Substitutions in a minibinder against a nucleoside kinase

The target was a nucleoside kinase from Hyphomicrobiales.

Target sequence: MTQNPVGRIIHINGWPGTGKLTVGRLLAKRLGARLIDNHTLLNPAEALFARGNPLHASLREQIRRVVFDHAVRADPAESFVFTDALADDEHDSAMFSWYLDLAAARGSDLVAVLLDCAPEENAKRLISPGRSEALKLTDTARLQQLRANYKLLRGLAEHTVEIDTTDLSPERTASRILAHIGV

Starting binder sequence: GQAEIDMLEEMLEALSWHIERLEFLMDRLIYHRALVRAGRLTSPTETPEQQLERKKAEYAELQVEEAELKAEYRETAARLERVQREHAAQ

Modelled complex:
Amino acid sequence: MTQNPVGRIIHINGWPGTGKLTVGRLLAKRLGARLIDNHTLLNPAEALFARGNPLHASLREQIRRVVFDHAVRADPAESFVFTDALADDEHDSAMFSWYLDLAAARGSDLVAVLLDCAPEENAKRLISPGRSEALKLTDTARLQQLRANYKLLRGLAEHTVEIDTTDLSPERTASRILAHIGV
Amino acid sequence: GQAEIDMLEEMLEALSWHIERLEFLMDRLIYHRALVRAGRLTSPTETPEQQLERKKAEYAELQVEEAELKAEYRETAARLERVQREHAAQ
């Protein structure tokens, strides 16, 4: 006889440098969840094809379909943590629907977490030790262009948690997400 | 020691973030090129052919940069593993 609670799906969206993977690992550990980052689904296609090759897109899509078909059938008590960098456009809205469909098929809650931080802090987090000052300036400008040209996808799930991580450690960010989930 | 471990972990985190940025931009370029081909993305200053060529050139630059960052990531990760094993053995 099993009386395990139904697991949940947590999706963490945010720009590079907002701590998504680190927070995702902490959440997975604290929840006993399985962490699936963006590269898990991407890497086989990357190994065989360049991204502009139609076979890359085809393989990437097929891998996603197979993985999600099996995730639907995983133990109902399993929880999953996913990480992405999704923009507010048709393409990435369609990508988000995979998580909505997975949650519906599993009878699971979907918690959409959006992590952001002040652009200045984001830039600091992206600067690698040992990079030249010229490269650091280029890195900063490229991030500013990214943030100026694109908006993060938000507001697609009924349970949404948005967190400004500017003054938060990954540990405190994870604790806040857990607190919101337990509300 | 631990100071070296901390530094290497910071380096890996920053490299991972830059790689993610490049992958996001490359996916966007592929998507925008599809929109140009479909007639759904136009420019007052460029023909569709000019837009495609510019986006292809930008994509190629990002590919080179990503390859370099991934190589640096692998090298840094290997260093971290070695330092962690040596530290744990003390």

All structures and binding outcomes here were computed, with no affinity measurements behind them.

The first design changed the binder's methionine 26 to glycine and arginine 28 to methionine, both in its first helix. Met26 had rested against target Arg51, while Arg28 had formed salt bridges with target Asp89 and Asp92, hydrogen-bonded to His91 and leaned on Tyr150. The design ranked worse than the starting sequence, which remained the reference, the best so far and the base for further substitutions. No reliable binding pose emerged. Lost charge pairing or a helix loosened by glycine could have been responsible.

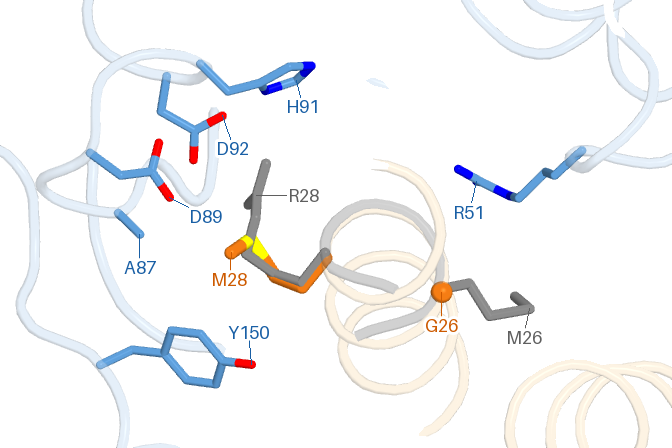
Methionine 26 to glycine and arginine 28 to methionine, overlaid on the reference pose near target Arg51, Asp89, Asp92 and Tyr150, with old side chains gray, new ones orange and target residues blue. The close-ups each come from a single predicted structure, whose polar contacts are dashed; some don't hold up in repeat predictions, and the text doesn't count them.

Changing arginine 40 to leucine altered a binder loop residue that had paired with target Glu90. This was predicted to weaken binding. Leucine put an oily side chain where a charged one had been, but the model could not place the binder with confidence, leaving the cause uncertain.

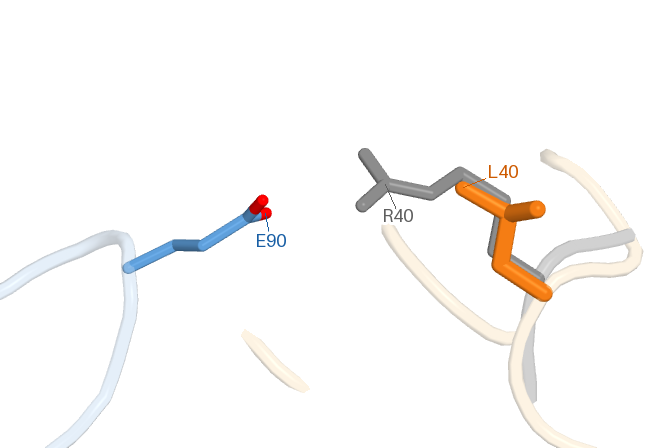
Arginine 40 to leucine, overlaid on the reference pose beside target Glu90.

The next design combined alanine 14 to glutamine with arginine 28 to asparagine. Ala14, in the first helix, had touched target Ser128, and Arg28 had bridged to target Asp89 and Asp92. The pair ranked worse and gave no dependable pose. Glutamine may have crowded the target loop, or the short, neutral asparagine may have served the aspartates poorly.

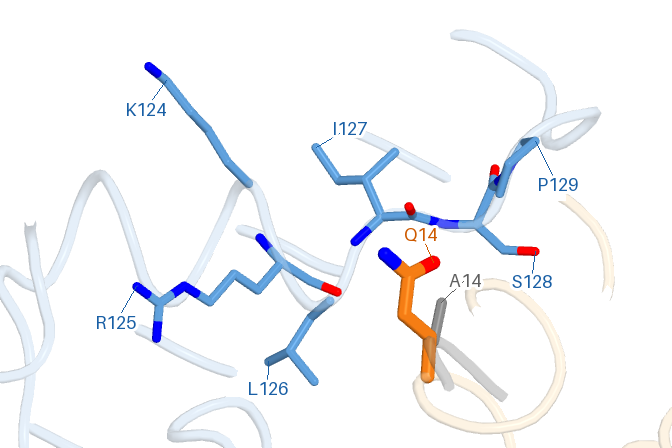
Alanine 14 to glutamine, overlaid on the reference pose along target Lys124 through Pro129.

Phenylalanine 24 to isoleucine came with arginine 28 to glutamate. Phe24, also in the first helix, had nestled among target Trp15, Ala85, Ala87, Leu146 and Tyr150, and Arg28 had engaged the nearby aspartates. By the model, this design was less likely to bind. Its placement was unresolved, though isoleucine might have underfilled the ring's pocket, and glutamate would be expected to repel the aspartates.

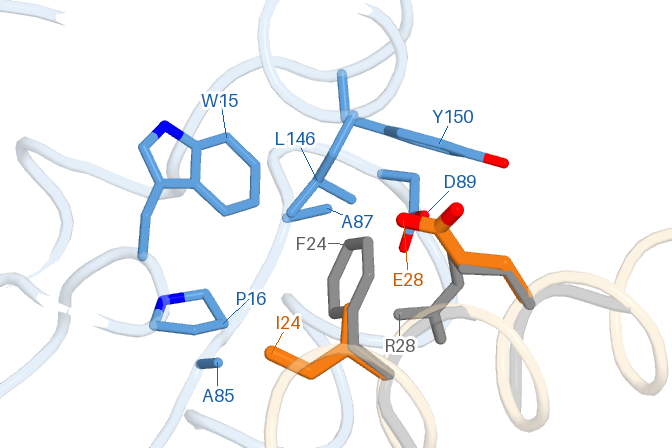
Phenylalanine 24 to isoleucine and arginine 28 to glutamate, overlaid on the reference pose near target Trp15, Asp89, Leu146 and Tyr150.

Another design changed only arginine 28 to lysine, at the position contacting target Asp89, His91, Asp92 and Tyr150. It ranked far better and became the reference. Lys28 kept the aspartate salt bridges and the Tyr150 packing but gave up the His91 hydrogen bond, while binder Tyr31 gained contact with target Asp89. The site probably suited a positive charge on a slimmer side chain, although such modest contact changes did not fully explain so large a gain.

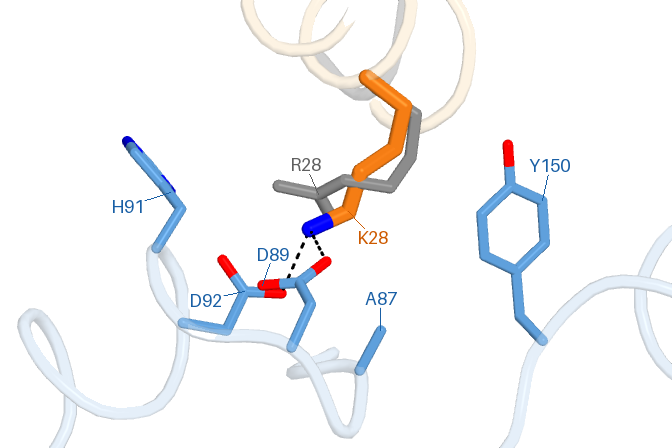
Arginine 28 to lysine among target Ala87, Asp89, His91, Asp92 and Tyr150.

With Lys28 in place, glutamate 23 to arginine was paired with methionine 26 to arginine. Both old residues had lain against target Arg51. Glu23 had also formed a salt bridge with it, hydrogen-bonded to target His39 and sat near target Glu46. Predicted binding weakened sharply. Arg23 paired with Glu46, but both new arginines brought positive charge close to Arg51. That repulsion plausibly outweighed the new pairing, though neither substitution was tested alone.

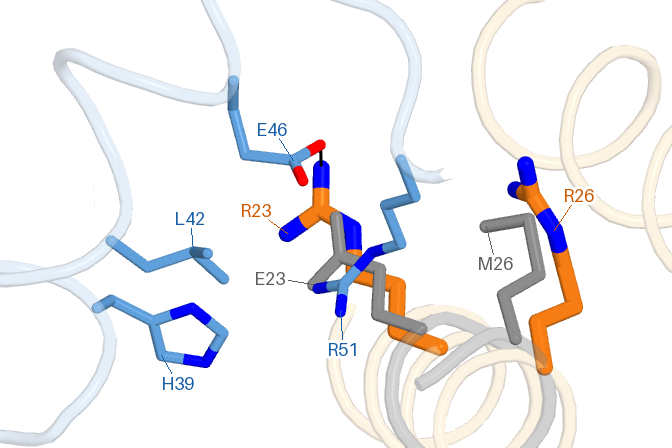
Glutamate 23 to arginine and methionine 26 to arginine near target His39, Leu42, Glu46 and Arg51.

Early in the first helix, methionine 7 to phenylalanine replaced a side chain that had touched target Pro129. The ranking barely moved, and the reference stood. Phe7 met the same proline, suggesting that either hydrophobic side chain could cover it.

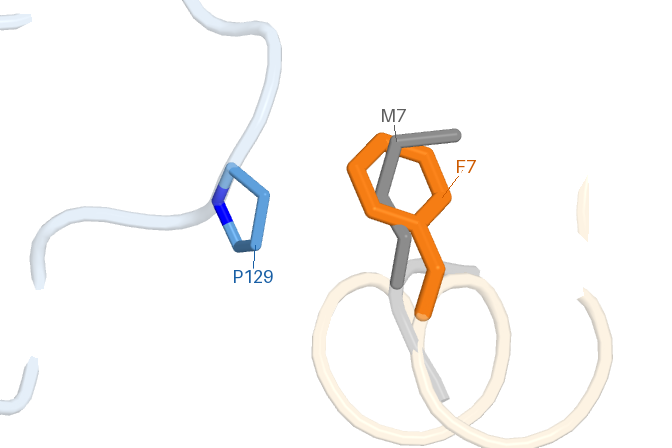
Methionine 7 to phenylalanine beside target Pro129.

Lysine 28 to leucine was tried with glutamate 65 to aspartate. Lys28 had contacted target Asp89, Asp92 and Tyr150, and Glu65, in the binder's second helix, had formed a salt bridge with target Arg142. This design ranked far worse, with no trustworthy pose. Losing the positive charge at 28 was a likely contributor, but the shorter acid at 65 might also have struggled to reach its partner.

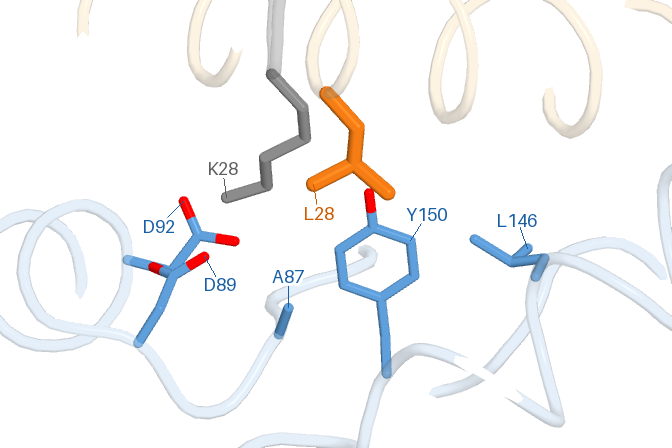
Lysine 28 to leucine near target Asp89, Asp92, Leu146 and Tyr150.

Arginine 21 to aspartate reversed the charge of a first-helix residue that had pressed against the similarly charged target Arg142. Predicted binding was about the same, and the substitution was not kept. Asp21 touched target Pro16 and Leu146, while binder Leu22 and Leu25 gained contact with Arg142. Any relief from repulsion may have been offset by putting an acid against nonpolar neighbors.

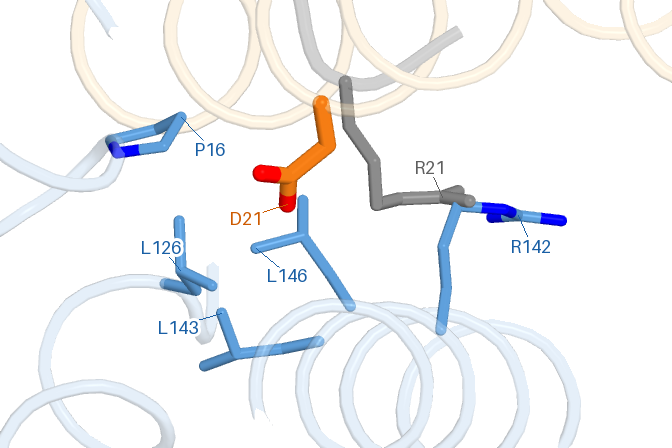
Arginine 21 to aspartate amid target Pro16, Leu126, Arg142, Leu143 and Leu146.

The following design joined arginine 40 to lysine with tyrosine 59 to aspartate. Arg40 had paired with target Glu90, and Tyr59, in the second helix, had hydrogen-bonded to the backbone of target Gly52. It ranked about level with the reference, which was retained. Neither new residue held a steady target contact, and binder Glu23 lost its salt bridge to target Arg51. These interactions seemed dispensable here, so the Glu90 bridge alone was a doubtful explanation for the earlier Leu40 result.

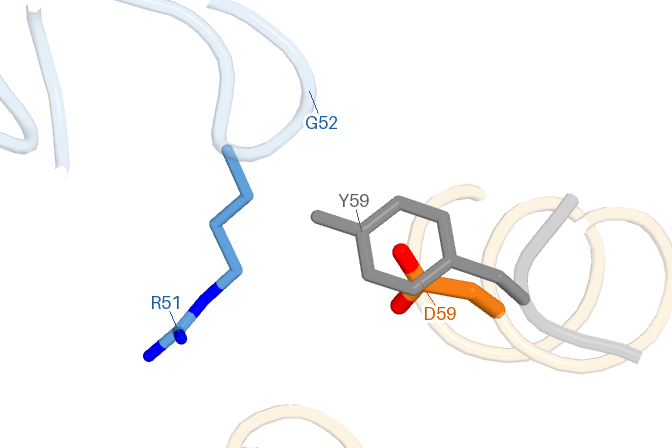
Tyrosine 59 to aspartate beside target Arg51 and Gly52.

In the second helix, tyrosine 59 to phenylalanine accompanied leucine 69 to alanine. Tyr59 had bonded to the target's Gly52 backbone, whereas Leu69 had made no consistent target contact. The combination was predicted to strengthen binding, and both substitutions entered the reference. Phe59 rested on Gly52, and Ala69 grazed target Leu135. Elsewhere, binder Arg21 gained packing and a backbone hydrogen bond with target Pro16, and its charge no longer sat close to target Arg142. That rearrangement may have helped, but the credit could not be assigned to either substitution.

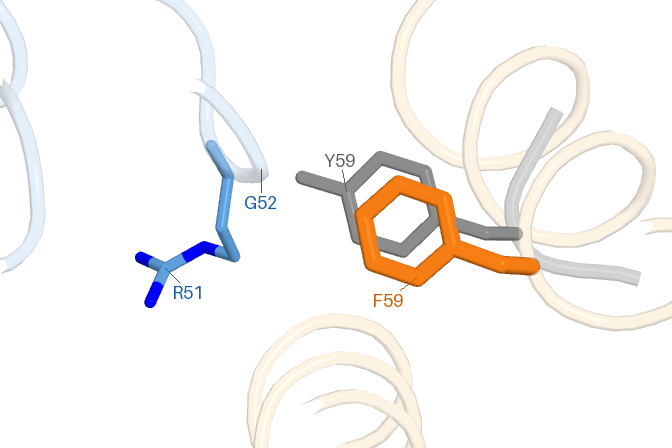
Tyrosine 59 to phenylalanine beside target Arg51 and Gly52.

Lysine 28 to tyrosine then replaced the residue that had bridged to target Asp89 and Asp92 and lain against Tyr150. The model rated this design far less likely to bind. Tyr28 still touched Asp89 and Tyr150, but the salt bridges were gone. Made alone, this substitution gave the clearest sign that packing at 28 probably could not stand in for positive charge.

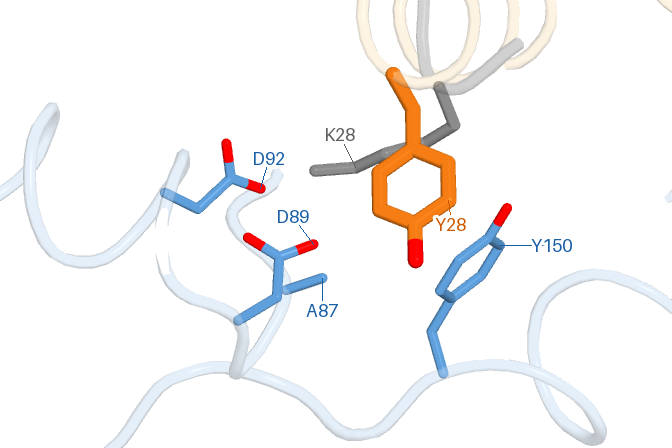
Lysine 28 to tyrosine among target Ala87, Asp89, Asp92 and Tyr150.

Tryptophan 17 to glycine removed a first-helix ring system that had covered target Pro16, Gly17 and Arg125. The ranking was essentially unchanged, and the reference kept its tryptophan. The new glycine only brushed target Pro16 and Gly17, while binder Phe24 picked up target Ala85. The contacts did not explain why so large a side chain could be spared.

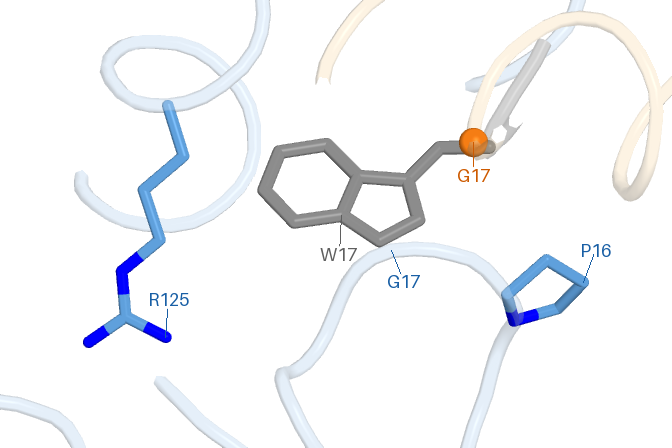
Tryptophan 17 to glycine near target Pro16, Gly17 and Arg125.

Arginine 21 to valine came next. In the current reference, Arg21 had packed against target Pro16, Leu143 and Leu146, hydrogen-bonded to the Pro16 backbone and paired with target Asp139. The design ranked better and became the reference. Val21 kept those packing partners and added target Arg142, while binder Ala14 settled against target Leu126 and Ser128. A compact hydrophobic residue apparently suited this largely nonpolar patch, consistent with the lack of gain when aspartate merely swapped one charge for another.

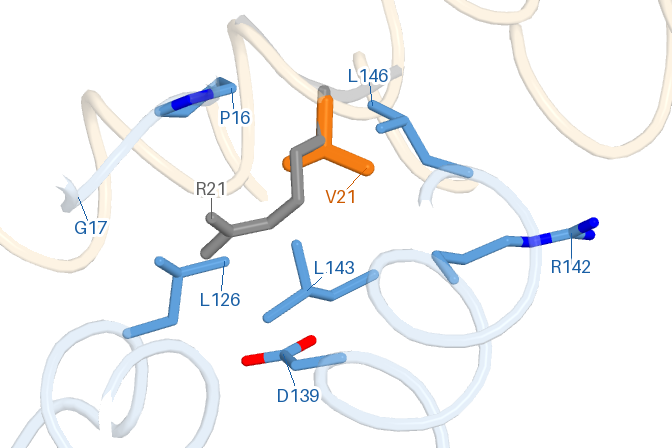
Arginine 21 to valine amid target Pro16, Asp139, Arg142, Leu143 and Leu146.

Glutamate 20 to glutamine was combined with tyrosine 31 to histidine, both in the first helix. Glu20 had touched target Pro16 and His39 and formed a salt bridge with target Lys20. Tyr31 had leaned on target His91 and hydrogen-bonded to its backbone. Predicted binding held roughly steady, and neither substitution was carried forward. The new residues kept the packing without the salt bridge or hydrogen bond, perhaps because those polar links offered little advantage over contact with water.

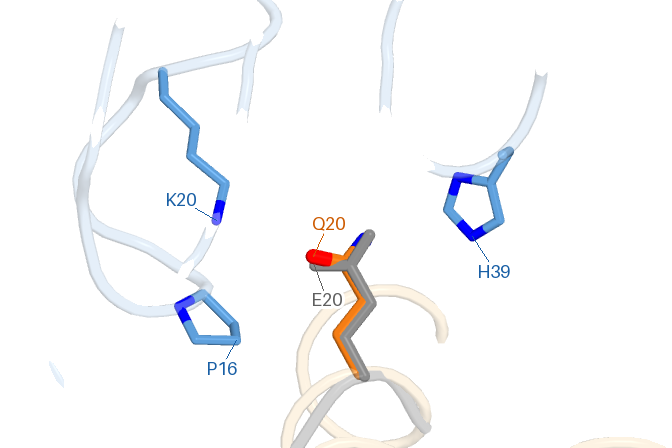
Glutamate 20 to glutamine near target Pro16, Lys20 and His39.

Alanine 14 to tyrosine enlarged a residue that had sat against target Leu126 and Ser128. The result ranked worse. Tyr14 reached target Arg125, Ile127, Ser128 and Pro129, but binder Glu10 and Met11 lost contact with Pro129. The ring may have held that stretch of helix away from the target loop, and a preference for a small residue would also fit the earlier design containing Gln14.

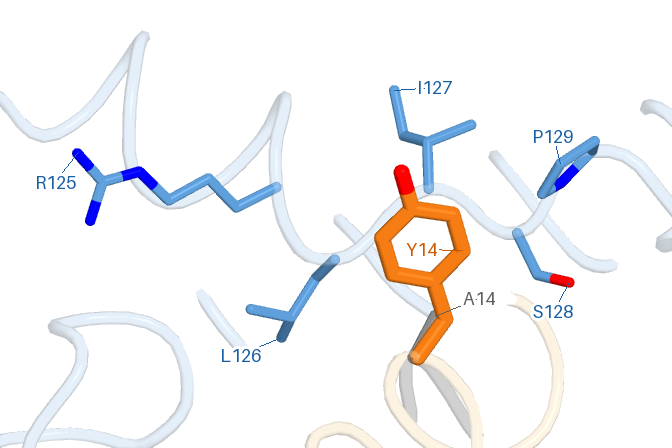
Alanine 14 to tyrosine along target Arg125 through Pro129.

Glutamate 72 to tyrosine changed a second-helix residue that had formed a salt bridge with target Arg131. The model found binding about as likely as before, so the reference stayed. Tyr72 lay against target Leu135 instead, and binder His18 lost contact with target Arg142. The new packing may have roughly balanced what was lost.

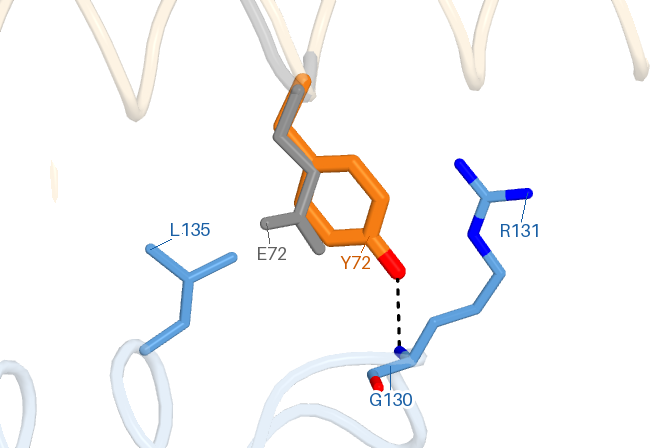
Glutamate 72 to tyrosine near target Gly130, Arg131 and Leu135.

The best design overall carried arginine 21 to valine, arginine 28 to lysine, tyrosine 59 to phenylalanine and leucine 69 to alanine. It ranked far better than the start, and its interface was predicted with confidence.

Final binder sequence: GQAEIDMLEEMLEALSWHIEVLEFLMDKLIYHRALVRAGRLTSPTETPEQQLERKKAEFAELQVEEAEAKAEYRETAARLERVQREHAAQ

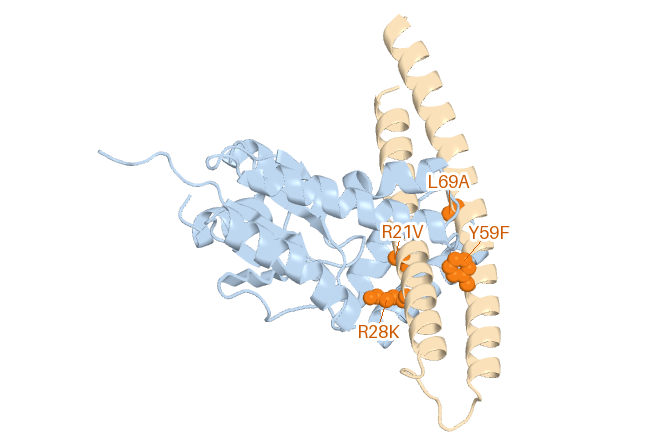
The whole final complex, with the target pale blue, the binder pale orange and side chains differing from the start as orange spheres.

The predictions favored a binder whose first helix carried most of the interface. The clearest preferences were lysine at 28, facing target Asp89 and Asp92, and a compact hydrophobic residue at 21, against target Pro16, Leu143 and Leu146. Alanine was preferred to bulk at 14. Paired substitutions gave more tentative support to keeping the aromatic ring at 24, near target Trp15 and Tyr150, and an acid at 23, beside target Arg51. On the second helix, Phe59 and Ala69 were favored together, and the best model placed acids at 58, 61 and 65 around target Arg142. Binder positions 7, 17, 20, 31 and 72 tolerated the replacements tried. The predictions argued against removing the positive charge at 28, enlarging 14, putting leucine at 40, or bringing arginines at both 23 and 26 up to the target's Arg51.